# A nanobody against a HicA family toxin

The target is an addiction module toxin of the HicA family from Cyanobacteriota, possibly a single domain of it: MPKKVRELKSILKQAGFTHKPAKGSHSKWKHPKLSTSIIIAGKDGDDAKSYLEKEVNEALEELNKIEQEEREEQEKKQE

The starting binder is a nanobody (VHH): QVQLVESGGALVQPGGSLRLSCAASGFTSGISILRWYRQAPGKEREWVAGIIIKYNFPSYEDSVKGRFTISRDDARNTVYLQMNSLKPEDTAVYYCAARGSRSGYGGGSYEYWGQGTQVTVSS

Residues are numbered sequentially along each chain, not by an antibody scheme. All structures are computer models, and the binding effects are predicted from them rather than measured.

The site spans a helical stretch of the target from S50 to K76, plus residues near its N-terminus. At the start, binder I52, Y55 and F57 in CDR2 cover a largely hydrophobic patch that includes target L8, I11, A15, V56 and L60. Binder R35, K54 and K65 form salt bridges with target E61, E67 and E53, respectively. In CDR1, S32 hydrogen-bonds to target N64 and Q68, and I33 rests against target E61.

Each round mutates the best binder so far, called the parent, and is compared with it.

## CDR3 and the middle of the site

Round 1. How does G100V+S101R change binding to the target?

Result: It erodes predicted binding, so the parent stays. In the parent's CDR3, G100 grazes target Q68, and S101 grazes Q68 and E72. The mutant cannot be placed reliably on the target. Larger side chains may crowd the loop, but neither mutation can be singled out.

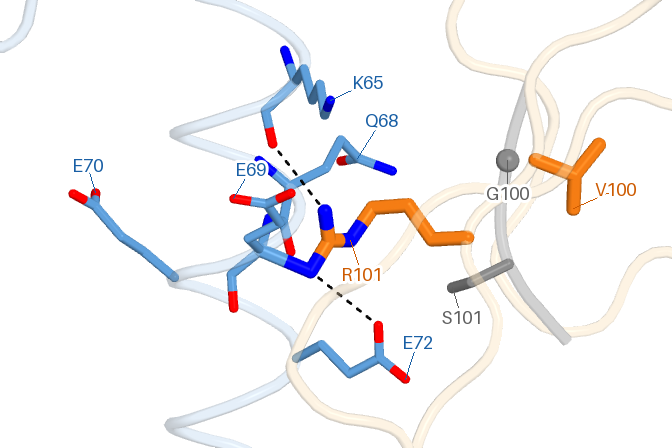
G100V+S101R near target Q68 and E72, with old side chains in gray, new ones in orange and target residues in blue. Only one of the repeated predictions is pictured each time, with dashes for its possible hydrogen bonds; the text counts only contacts that most of the models share.

Round 2. What's the verdict on I33L+G108Y?

Result: Favourable, as predicted binding improves, and this becomes the parent. Binder L33 lies against target E61 much as isoleucine does. In CDR3, G108 only skims target E72, whereas Y108 packs against Q68. The ring's added surface plausibly outweighs the loss of binder S32's hydrogen bond to target N64, though this round cannot separate the mutations.

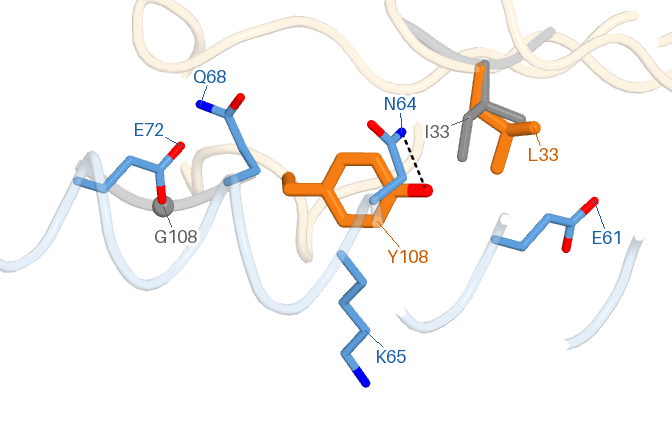
I33L+G108Y near target E61, Q68 and E72, with the old binder overlaid on the new pose.

Round 3. Does I52N+Y55S give the target a stronger partner than the parent?

Result: No, a far weaker one is predicted, and the parent stays. Binder I52 contacts target L60, E61 and N64, while Y55 covers target I11, A15 and L60. The mutant has no dependable bound model. Small polar side chains are probably poor cover for this hydrophobic patch.

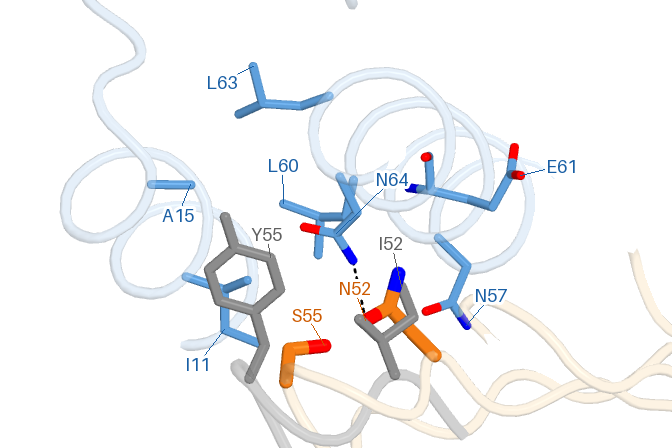
I52N+Y55S near target I11, A15, L60, E61 and N64.

Round 4. What does R35H+Y108H do to binding?

Result: It weakens modelled binding and is dropped. Binder R35's salt bridge to target E61 becomes a hydrogen bond from histidine, which is shorter and mostly neutral. H108 gives up tyrosine's packing on target Q68 and only brushes E72 and K76. Binder S109 gains a backbone hydrogen bond to target E72, while P58 loses one to target K3. Either mutation could account for the decline.

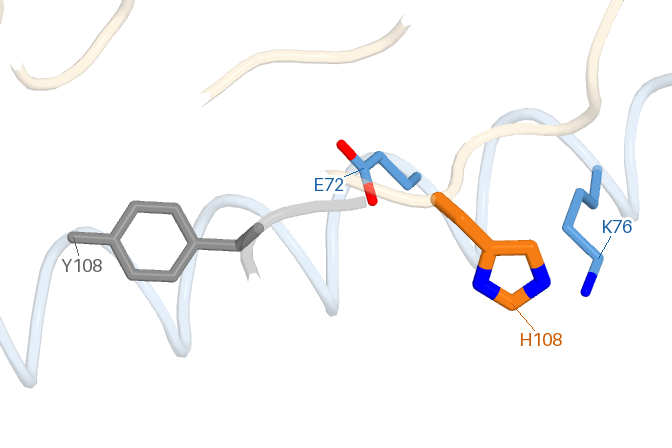
Y108H near target E72 and K76, with the old binder overlaid on the new pose.

## CDR2 and the neighbouring loops

Round 5. What's the verdict on I52V+R102N?

Result: Unfavourable, with weaker predicted binding, so the parent stays. The shorter V52 still meets target L60 and E61 but no longer reaches N64. Binder R102 packs and forms a salt bridge with target E75, whereas neutral N102 merely grazes E72. Binder P58 also loses its backbone bond to target K3. New hydrogen bonds from binder S32 to target N64 and binder D62 to target S50 apparently do not compensate.

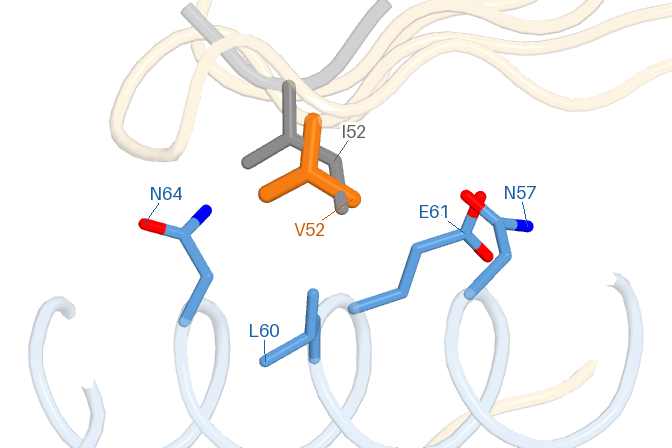
I52V near target L60, E61 and N64.

Round 6. Does I52V+S59D make a stronger partner?

Result: No, a much weaker one by prediction, and it is discarded. In the parent, I52 sits against target L60, E61 and N64, and S59 touches and hydrogen-bonds to target N57. No trustworthy pose emerges for the mutant. Valine may again shorten the reach, and aspartate may be repelled by target E53, but both explanations are guesses.

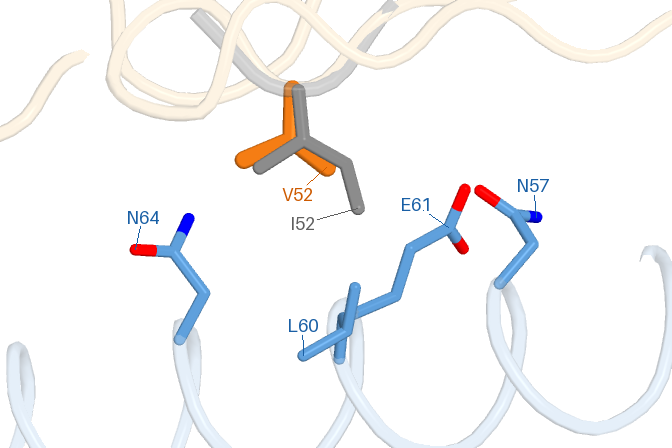
I52V near target L60, E61 and N64, with the variant overlaid on the earlier design's pose.

Round 7. How does S32D+Y55F affect binding?

Result: It sharply erodes predicted binding, and the parent stays. Binder S32 only brushes target N64 here, while Y55 covers target I11, A15 and L60. Phenylalanine keeps the ring but lacks the hydroxyl, and aspartate brings negative charge toward a glutamate-rich surface. With the mutant's placement uncertain, the cause remains open.

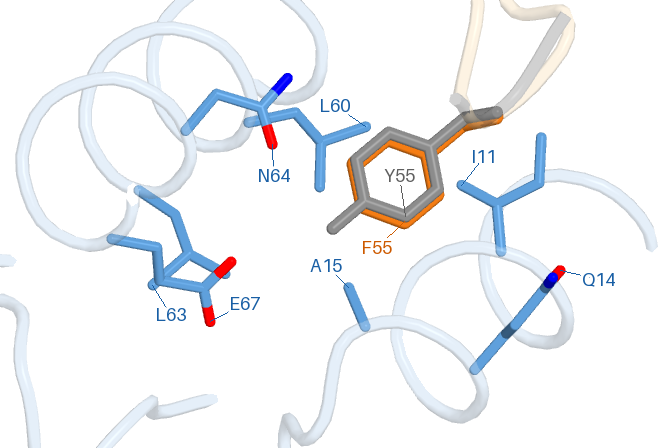
Y55F near target I11, A15, L60 and E67.

Round 8. What's the verdict on K54R?

Result: Favourable, with better computed binding, and the mutation is carried forward. Binder R54 keeps the salt bridge to target E67, despite lying near the positive target R71. Elsewhere, binder S101 gains a hydrogen bond to target Q68. Arginine's broad charged group may engage the glutamate better than lysine does.

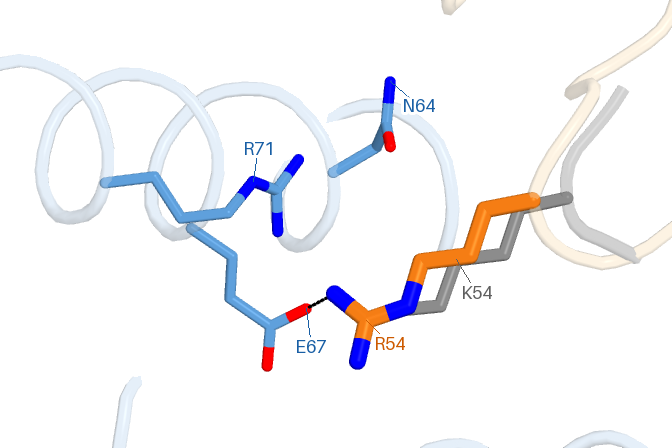
K54R near target N64, E67 and R71.

Round 9. Does T28I give the target a stronger partner?

Result: No, a far weaker one is expected, so T28 stays. Neither side chain at this CDR1 position makes lasting contact with the target. Binder P58 loses its backbone bond to target K3, but the contacts do not explain so large a drop.

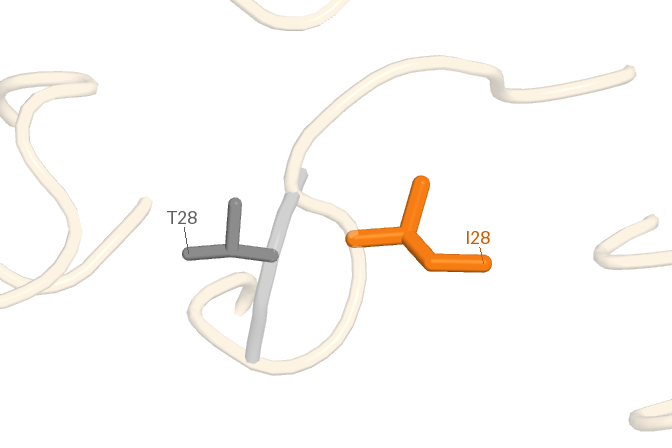
T28I, with the old binder overlaid on the new pose and no target residue close enough to draw.

Round 10. How does P58A+S103A+G104R change binding?

Result: It boosts predicted binding and becomes the parent. Binder A58 retains the backbone hydrogen bond to target K3, and CDR3 positions 103 and 104 have no consistent target contact before or after. The contacts leave the gain unexplained, although altered loop flexibility or added positive charge might contribute.

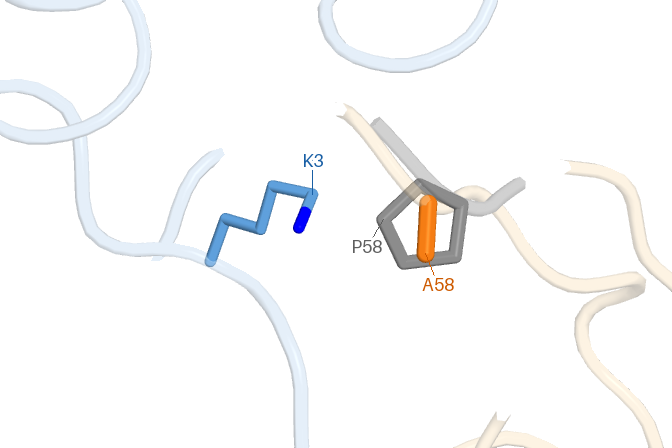
P58A beside target K3.

## Around target Q68 and E72

Round 11. What's the verdict on S101Y?

Result: Unfavourable, as modelled binding weakens, so serine stays. Binder S101 lightly touches target Q68 and E72, while Y101 packs against Q68 and makes a backbone hydrogen bond to it. These added contacts do not explain the decline. The ring may be awkward for the loop to accommodate.

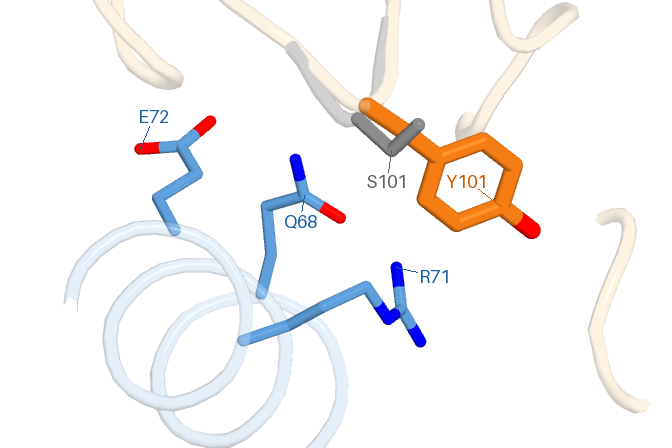
S101Y near target Q68, R71 and E72.

Round 12. Does S32G+R35Y+Y108R make a stronger partner than the parent?

Result: No, a far weaker one is predicted, and it is dropped. Binder G32 lacks serine's hydrogen bond to target N64, and Y35 offers target E61 a hydrogen bond in place of a salt bridge. Binder Y108 hydrogen-bonds to target N64 and lies against target K65 and Q68, whereas R108 finds no stable contact. The losses probably add up.

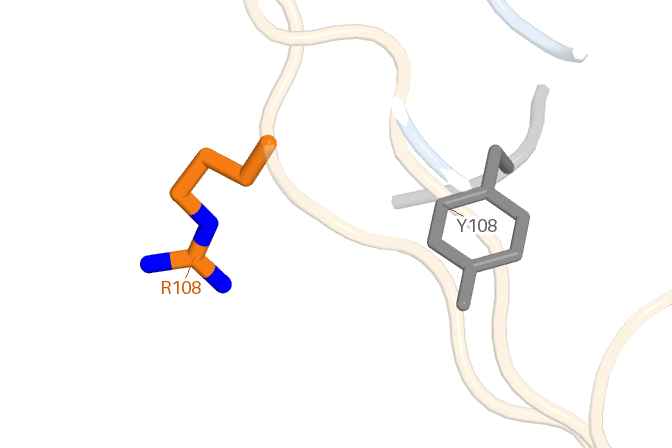
Y108R, with the old binder overlaid on the new pose and no target residue near enough to show.

Round 13. What does Y108G do to binding?

Result: It erodes computed binding, so tyrosine stays. Glycine only skims target E72, giving up the hydrogen bond to N64 and the packing on target K65 and Q68. Binder D62 also loses its bond to target S50. This lone mutation isolates the tyrosine's predicted value, which likely comes from covering those long side chains.

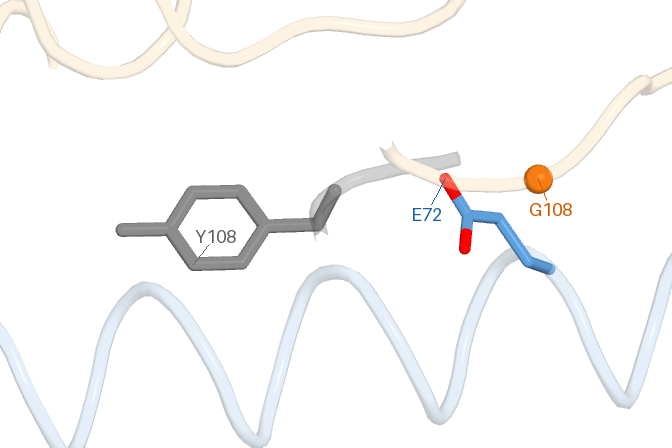
Y108G near target E72, with the old binder overlaid on the new pose.

## Along the helix from E53 to E75

Round 14. What's the verdict on L33I+S59Y?

Result: Favourable, as predicted binding improves, and this becomes the parent. Binder Y59 trades serine's hydrogen bond to target N57 for wider packing across target E53, K54 and N57. The restored I33 only grazes target E61 and N64, where leucine packs against E61. Binder Y55 gains contact with target N64, and D62 loses its bond to target S50. The new ring is a plausible source of the gain, but it is not tested alone.

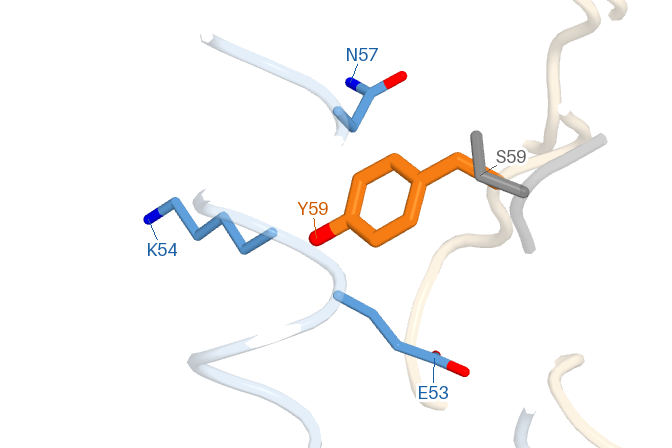
S59Y near target E53, K54 and N57.

Round 15. Does Y108G give the target a stronger partner when made in this parent?

Result: No, a far weaker one is predicted, and Y108 is kept. The tyrosine lies on target N64, K65 and Q68, with a backbone hydrogen bond to E72. Glycine leaves only a faint touch on E72, and binder Y55 loses contact with target N64. The larger penalty suggests that a residue's value depends on the rest of the binder.

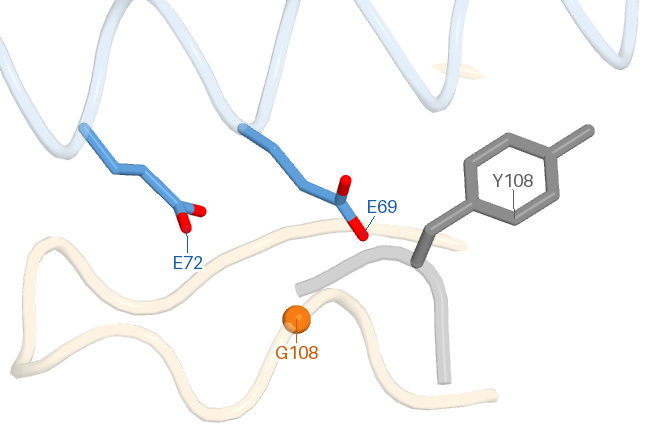
Y108G near target E69 and E72, with the old binder overlaid on the new pose.

Round 16. How does I52S+A103F change binding?

Result: It greatly erodes predicted binding, and the parent stays. Binder I52 covers target L60, E61 and N64, while A103 now rests on target E72 with a backbone hydrogen bond to E75. The mutant yields no reliable complex. Serine may underfill the hydrophobic contact, or phenylalanine may crowd CDR3.

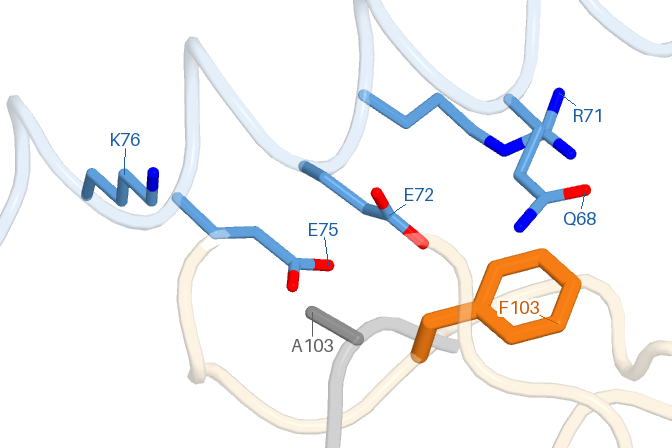
A103F near target R71, E72, E75 and K76.

## The whole interface

The best design comes from round 14 and differs from the start by K54R+P58A+S59Y+S103A+G104R+G108Y. Its interface is modelled with confidence, and it is predicted to bind far better than the starting nanobody.

Final sequence: QVQLVESGGALVQPGGSLRLSCAASGFTSGISILRWYRQAPGKEREWVAGIIIRYNFAYYEDSVKGRFTISRDDARNTVYLQMNSLKPEDTAVYYCAARGSRARYGGYSYEYWGQGTQVTVSS

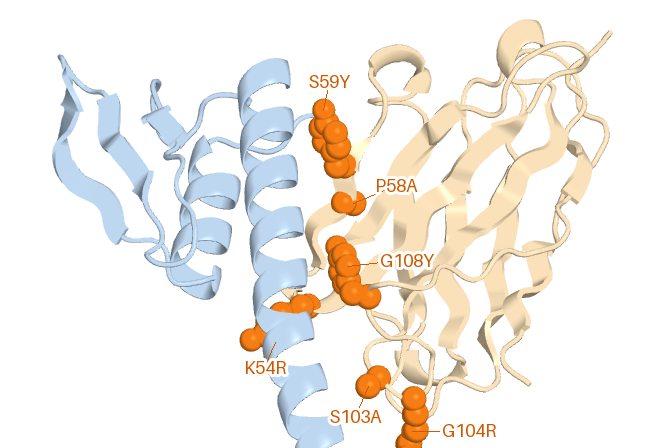
The final complex, with the target in pale blue, the binder in pale orange and side chains that differ from the start as orange spheres.

What does this target want from a binder? The predictions favour hydrophobic cover around target L60, supplied by binder I52, Y55 and F57, though F57 is never varied. They favour tyrosine at binder 108, across target N64, K65 and Q68, and probably at 59, across target E53, K54 and N57. They also favour positive side chains facing the target's glutamates: binder R35 with E61, R54 with E67, K65 with E53 and R102 with E75. At binder 54, arginine is preferred to lysine.

The predictions argue directly against Y108G, S101Y and T28I. Less certainly, because these mutations come in combinations, they discourage shrinking binder I52, replacing Y55, removing salt bridges, adding aspartate at 32 or 59, and putting bulk at 100 or 103.